# Changing an antibody interface with Psb28

The target is photosystem II reaction center protein Psb28 from *Cyanidioschyzon merolae*.

Target (residues written without a prefix): MASIQFIQGVDEDIIPTVRLTRSRDGQTGTAVFRFVQPKLLQQQGEITGMYMIDEEGEIVTREVQAKFVNGQPQIIEALYVMKNAQAWERFMRFMNRYAEAKGLSFQRS

Starting Fv (heavy chain H:, light chain L:, each numbered sequentially): VH: QVQLVQSGAEVKKPGSSVKVSCKASGGDFDDYPVSWVRQAPGQGLEYLGWIFPYWDKAKYNEKFKGRVTITADKSTSTAYMELSSLRSEDTAVYYCARDDEIEFGFLDLAYWGQGTMVTVSS VL: DVVMTQSPLSLPVTLGQPASISCRSSQSLLYNNGNNYLYWFQQRPGQSPRRLIYKGSNRDSGVPDRFSGSGSGTDFTLKISRVEAEDVGVYYCMQSVQGPVTFGQGTKLEIK

Predicted starting complex, target first:
């Protein structure tokens, strides 16, 4: 089942916003994930990356940062850079599976 | 910047079909949902359905399922909405609208076409 | 379907005065990611709709700062701090938290 984890074995249940940018030729792209008050902020453990996990394995980005409001971490942002069309296509398969696993969007009537 | 240009006005007889096009400018057509919304004269907005061109997946408002077909042609960056078995109450302006974010099916209708008037009369 | 109820449906306003439009939903629009999936659109006479506000309170680029959105859950408000002649039109709220997307009935803003 597709999931996102910041801490090994702990699914992040907060649904991120995702902003996608794709080059005109389709060979590169970026995804910016934004989690508002994710449950990982209540967890023990060091955040070393964002893991996108499905039946094909995992996609990892280490470009993860916390944003603070009033001295408290309220937002996690993650950047995933896709350097070729194969990476983009793999990422889009993950996103489709993730949306289905969360009962979202492309499967709703 | 995103621009959506729709096909011209149509006059149709009851029982026929209409196919409205929506051409997007830019190189990112495949990557964002496109929705269809209609507005009968003097009335509010009514949602028909949407397509995500990348996966060629469409979903419909159940009210219109069976009469509406939404498709996309990625090679021309054009979405289509076809409404069949037309009735006089289908007279409306038909709009396409595109999102500016992917949120796993949470549509945001950021950009709108100019609208296409479809008139159904005997 | 989520029912969206706007009030008032007709809003005559004197130029330069504030205006306030209410939108109430039959279900909470606040999702577990902290977002309210509530949007405001302006439709000027003879034009297509234009999005003003996304996710309850965020103003789109190019929208004057006299427009503001507020609220959470089931109750939302669009405010215009000082109405200008160009603000004439019909305003719609929309939810996308649950399919199908649904709109309020519209609020027709007119100058007295």

Every structure, and every gain, loss or lack of effect, is computed rather than measured.

## Round 1

H:W55 lies against M92, M95, N96 and F106, and H:E101 forms a salt bridge with R19. What does H:W55H+H:E101V do?

Result: Predicted binding is weaker. H:H55 reaches only M92, and H:V101 touches R19 without pairing charges. Either the smaller ring or the lost salt bridge could be responsible.

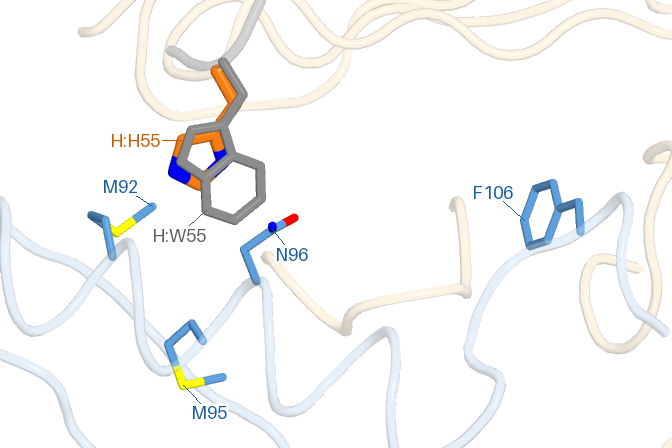
H:W55H beside M92, M95, N96 and F106, with the old side chain gray, the new one orange and target residues blue. Only one of the repeated predictions is pictured each time, with dashes for its possible hydrogen bonds; some don't hold up in repeat predictions, and the text doesn't count them.

## Round 2

H:Y54 rests on W88 and M92, while L:G99 grazes R108 and S109. How does H:Y54V+L:G99T fare?

Result: The pair is predicted to impair binding. L:T99 meets Q107, but H:V54 keeps only M92, which H:W55 loses. Reduced cover of the target's helix may matter, though neither change is tested alone.

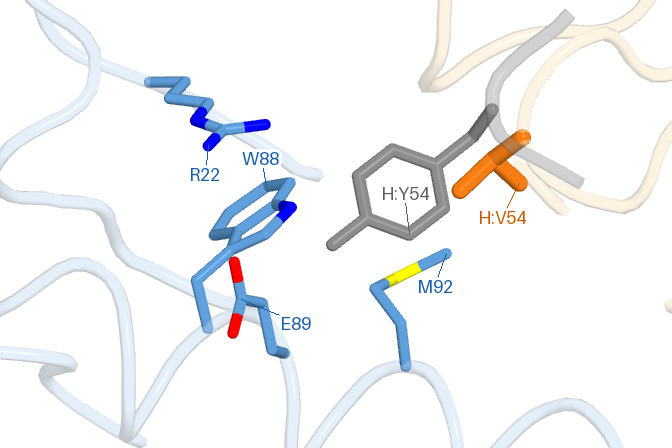
H:Y54V with R22, W88, E89 and M92.

## Round 3

L:Q98 only brushes R108. What follows from L:Q98W?

Result: The change is predicted to be tolerated, with no gain. The pose shifts, and the tryptophan finds no lasting partner, so its extra surface apparently goes unused.

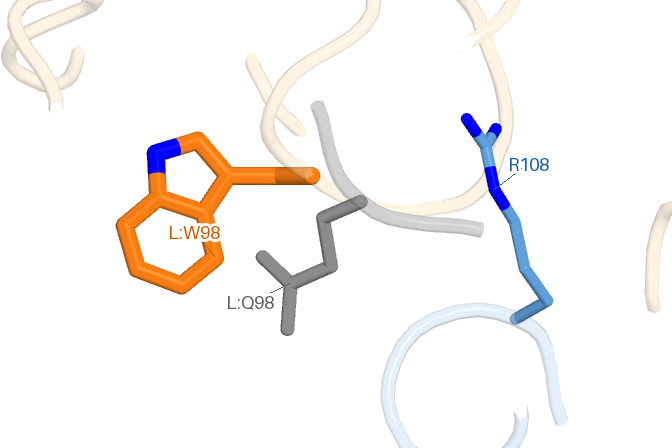
L:Q98W near R108.

## Round 4

H:I102 touches L20 and makes a backbone hydrogen bond with V18. What is the effect of H:I102Q?

Result: Predicted binding is about the same. Glutamine only skims V18 and R19, but in the shifted pose H:W50 reaches S109 and H:Y54 reaches R22, perhaps compensating.

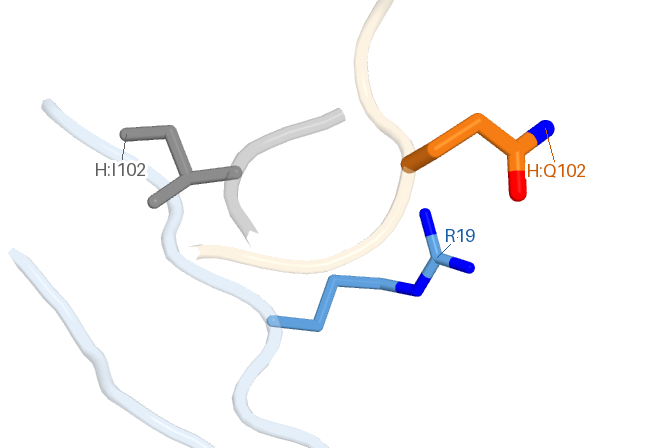
H:I102Q near R19, with the old binder superimposed on the new pose.

## Round 5

The backbone of L:V97 hydrogen-bonds to R108. What happens with L:V97L?

Result: It is predicted to be harmless but no better. Leucine has no stable contact, while new hydrogen bonds from H:K59 to the backbone of F106 and R108 may offset the loss.

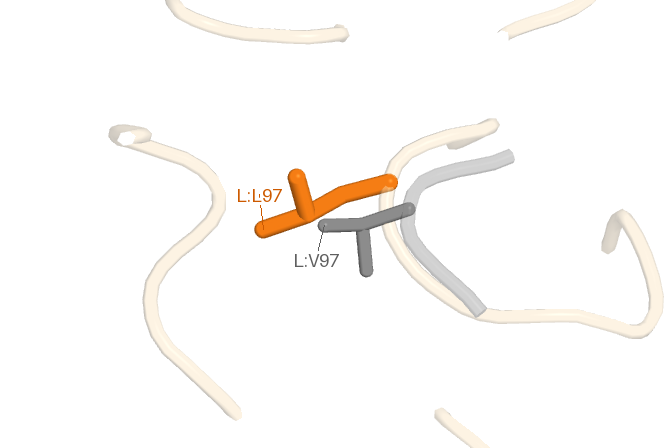
L:V97L, with no target residue close enough to show.

## Round 6

H:W55 spans M92, M95, N96 and F106. How does H:W55L compare?

Result: Predicted binding is slightly weaker. The pose moves, and leucine retains N96 and F106 but neither methionine. It probably covers this largely nonpolar patch less fully than the broad indole ring.

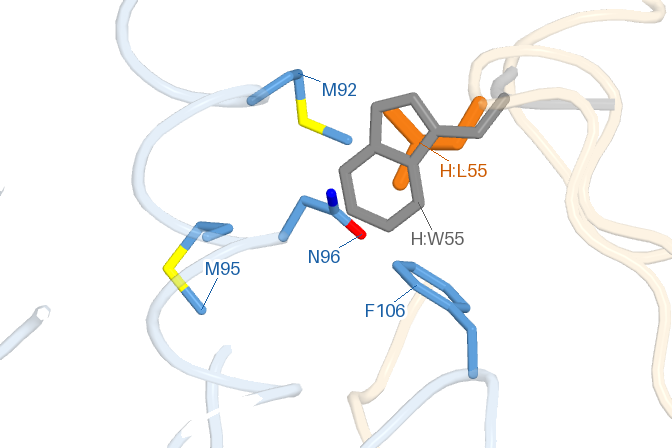
H:W55L with M92, M95, N96 and F106.

## Round 7

L:N33 touches I15 and hydrogen-bonds to its backbone, and H:W55 covers the patch around M92. What does H:W55Q+L:N33L do?

Result: The pair is predicted to be tolerated, without benefit. In a shifted pose, H:Q55 touches only M92, while L:L33 lies along I15, P16 and T17. That added packing may balance the loss of tryptophan.

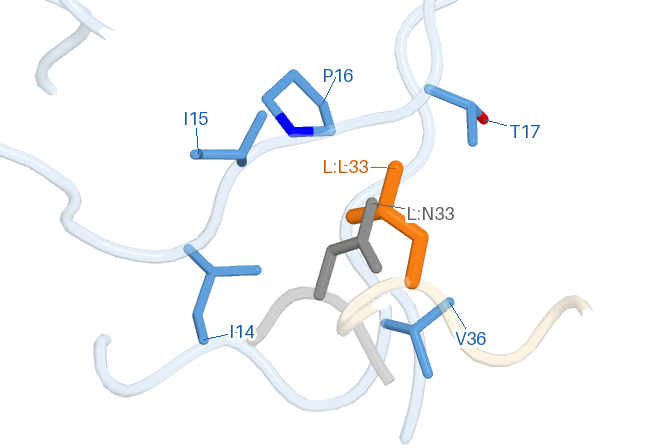
L:N33L beside I14, I15, P16, T17 and V36.

## Round 8

H:D56 makes no consistent contact with the target. What comes of H:D56G?

Result: Predicted binding is essentially unchanged, although the pose shifts. Glycine makes no lasting contact either, suggesting that the aspartate contributes little.

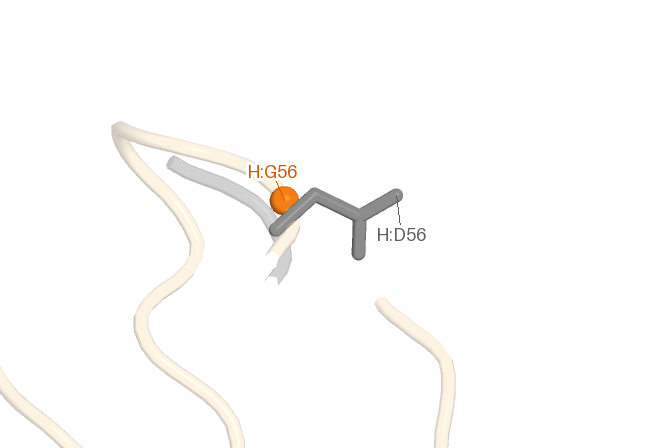
H:D56G, with no target residue in range.

## Round 9

H:F104 sits among I15, M95, Y98, A99 and L104, and H:G105 lightly touches S105 and F106. How does H:F104I+H:G105Y fare?

Result: The predicted effect is neutral. The binder moves, placing H:I104 against L20 and M95. H:Y105 hydrogen-bonds to the backbone of M95 and contacts M95, Y98, A99 and L104, so one aromatic ring seems to stand in for another.

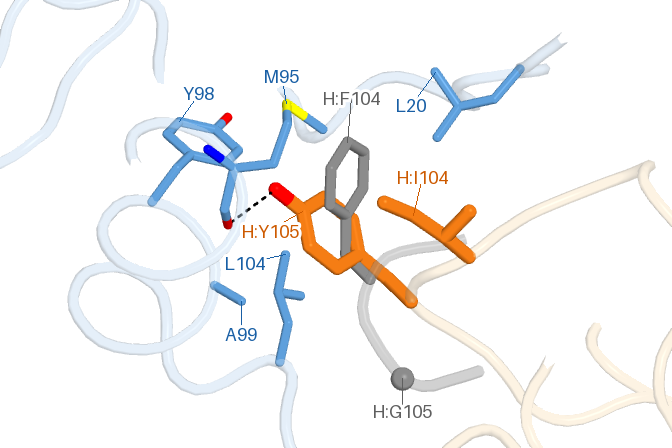
H:F104I+H:G105Y among L20, M95, Y98, A99 and L104, with the old binder overlaid on the new pose.

## Round 10

L:G56 has no regular partner on the target. What does L:G56A do?

Result: It is predicted to be slightly helpful, and this variant replaces the starting sequence as the best design so far. Alanine also lacks a partner. H:K57 gains a salt bridge with E100, but that appears in neutral and weaker variants too, so the contacts do not explain the gain.

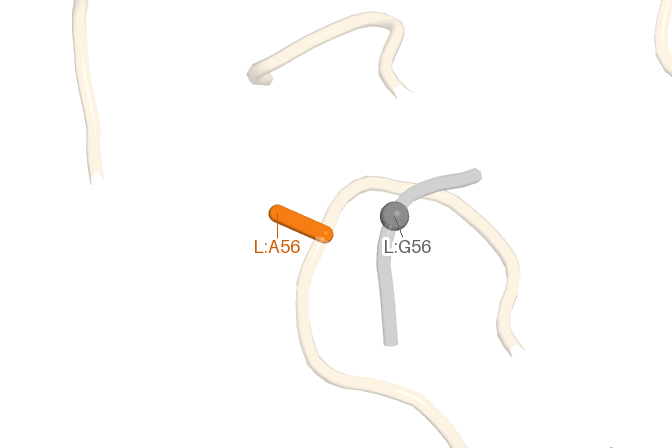
L:G56A, with no target residue near enough to draw.

## Round 11

Neither H:P33 nor H:V34 steadily touches the target. What happens when H:P33V+H:V34F is added?

Result: Predicted binding is stronger, and both changes are kept. H:V33 meets F106, while H:F34 has no stable target contact. In the new pose, H:W50 touches S105 and hydrogen-bonds to Q107, H:I102 pairs backbones with L20, and H:F104 leaves I15, Y98 and A99. Replacing proline and enlarging its neighbor may reshape CDR-H1 and reseat the binder, but neither change can be credited alone.

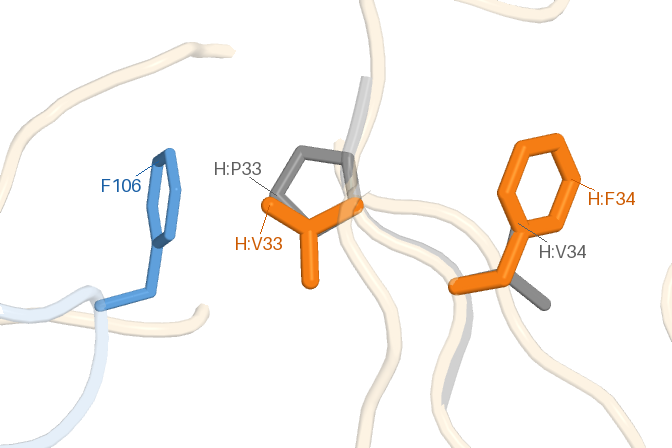
H:P33V+H:V34F near F106, with the old binder superimposed on the new pose.

## Round 12

H:K57 now hydrogen-bonds to N96 and forms a salt bridge with E100. What is the effect of H:K57A?

Result: The change is predicted to be damaging. Alanine loses both interactions, suggesting that lysine's reach and positive charge suit this polar part of the helix.

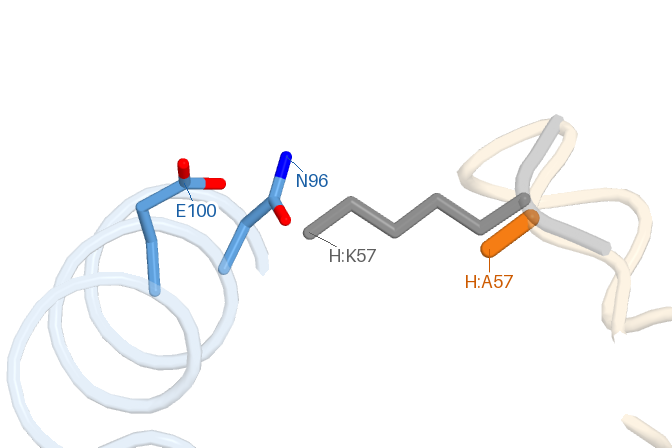
H:K57A with N96 and E100.

## Round 13

H:L107 leans against the target's F106. How does H:L107F compare?

Result: It is predicted to impair binding. Phenylalanine touches both F106 and Q107, but H:F104 loses V18 and L20, and H:W50 loses S105. The larger ring may crowd its neighbors out of useful positions.

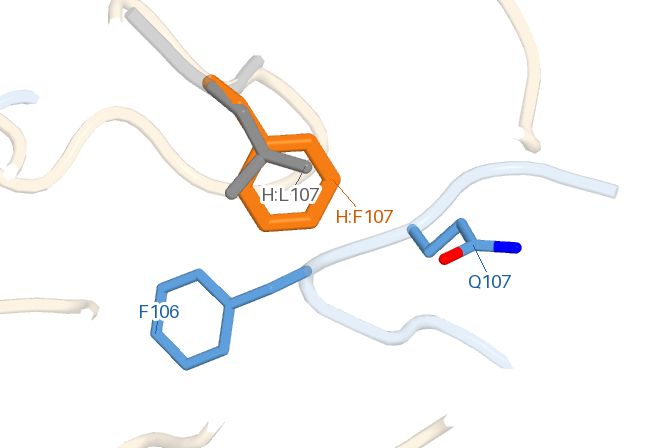
H:L107F beside F106 and Q107.

## Round 14

H:W55 contacts M92, M95, N96 and F106 and hydrogen-bonds to the backbone of M92, while L:N33 touches T17. What follows from H:W55F+L:N33D?

Result: The pair is predicted to be harmful. The pose shifts, H:F55 keeps only M92 and N96, and H:V33 and H:W50 lose F106. L:D33 retains T17 and adds a backbone hydrogen bond to R34. Phenylalanine's smaller ring, which lacks the indole NH, is a plausible cause, though the aspartate may contribute.

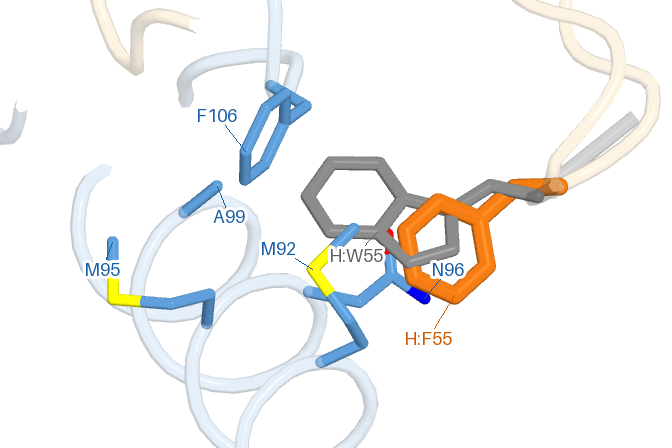
H:W55F with M92, M95, N96, A99 and F106.

## Round 15

L:G34 makes no lasting target contact. What does L:G34E do?

Result: It is predicted to be advantageous and joins the best design so far. Glutamate forms a salt bridge with the target's R34, and H:K59 gains contact with Q107. The likely benefit is a new charge pair that costs no existing contact.

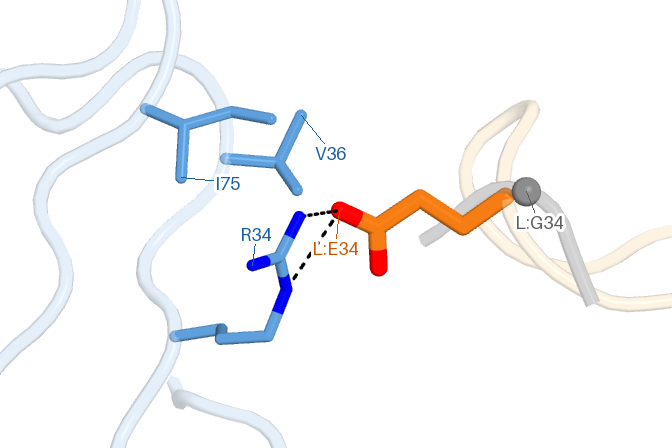
L:G34E near R34, V36 and I75.

## Round 16

H:D31 forms a salt bridge with R22, and H:W55 covers M92, M95, N96, A99 and F106. How does H:D31W+H:W55E fare?

Result: Predicted binding is far weaker, and the pair is dropped. In a shifted pose, H:W31 lies against R22 and W88, while H:E55 merely hydrogen-bonds to N96. Losing the salt bridge and putting a charge beside nonpolar residues may both contribute.

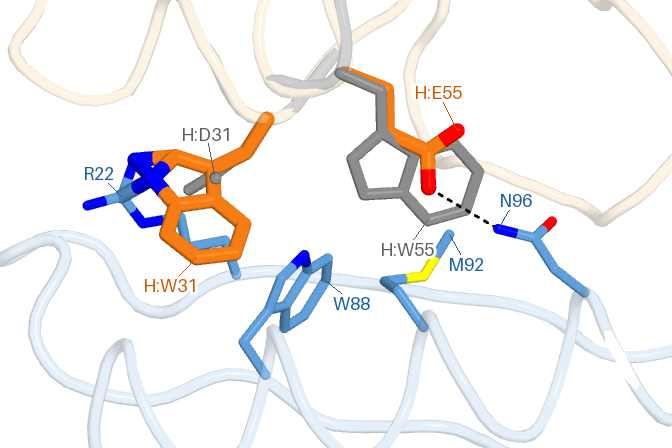
H:D31W+H:W55E among R22, W88, M92 and N96, with the old binder overlaid on the new pose.

## The best design and what the predictions favor

The best design overall carries H:P33V+H:V34F+L:G34E+L:G56A. Its predicted binding is far stronger than that of the starting design, and its interface is modelled with confidence.

Final sequences: VH: QVQLVQSGAEVKKPGSSVKVSCKASGGDFDDYVFSWVRQAPGQGLEYLGWIFPYWDKAKYNEKFKGRVTITADKSTSTAYMELSSLRSEDTAVYYCARDDEIEFGFLDLAYWGQGTMVTVSS VL: DVVMTQSPLSLPVTLGQPASISCRSSQSLLYNNENNYLYWFQQRPGQSPRRLIYKASNRDSGVPDRFSGSGSGTDFTLKISRVEAEDVGVYYCMQSVQGPVTFGQGTKLEIK

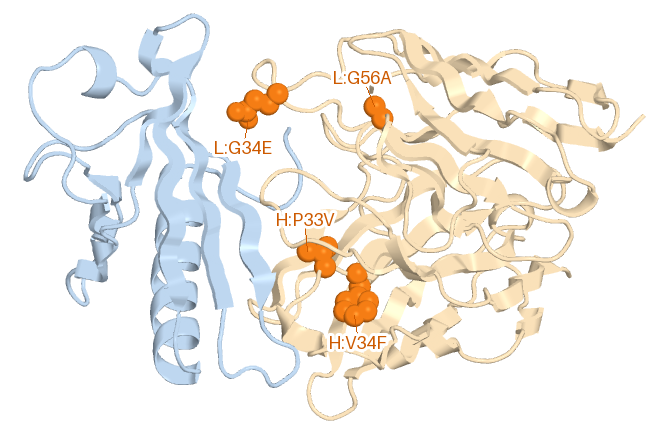
The final complex, with the target pale blue, the binder pale orange and side chains that differ from the start as orange spheres.

The predictions favor a nonpolar core around the target's F106, built from H:V33, H:W50, H:F52, H:W55, H:I102, H:F104 and H:L107, with H:F34 accompanying H:V33. Broad aromatic side chains at H:Y54 and H:W55 cover the helix from W88 to A99. Backbone hydrogen bonds tie CDR-H3 to V18, L20, S105 and F106.

Around this core, they favor complementary charges: acidic H:D28 and H:D31 for R22, basic H:K57 for E100, and acidic L:E34 for R34.

They argue against trimming H:K57 to alanine or enlarging H:L107 to phenylalanine and, less certainly, against shrinking H:Y54 or removing the charge of H:D31. Tryptophan is the safest choice at H:55: every variant replacing it has weaker predicted binding except H:W55Q+L:N33L, which only breaks even.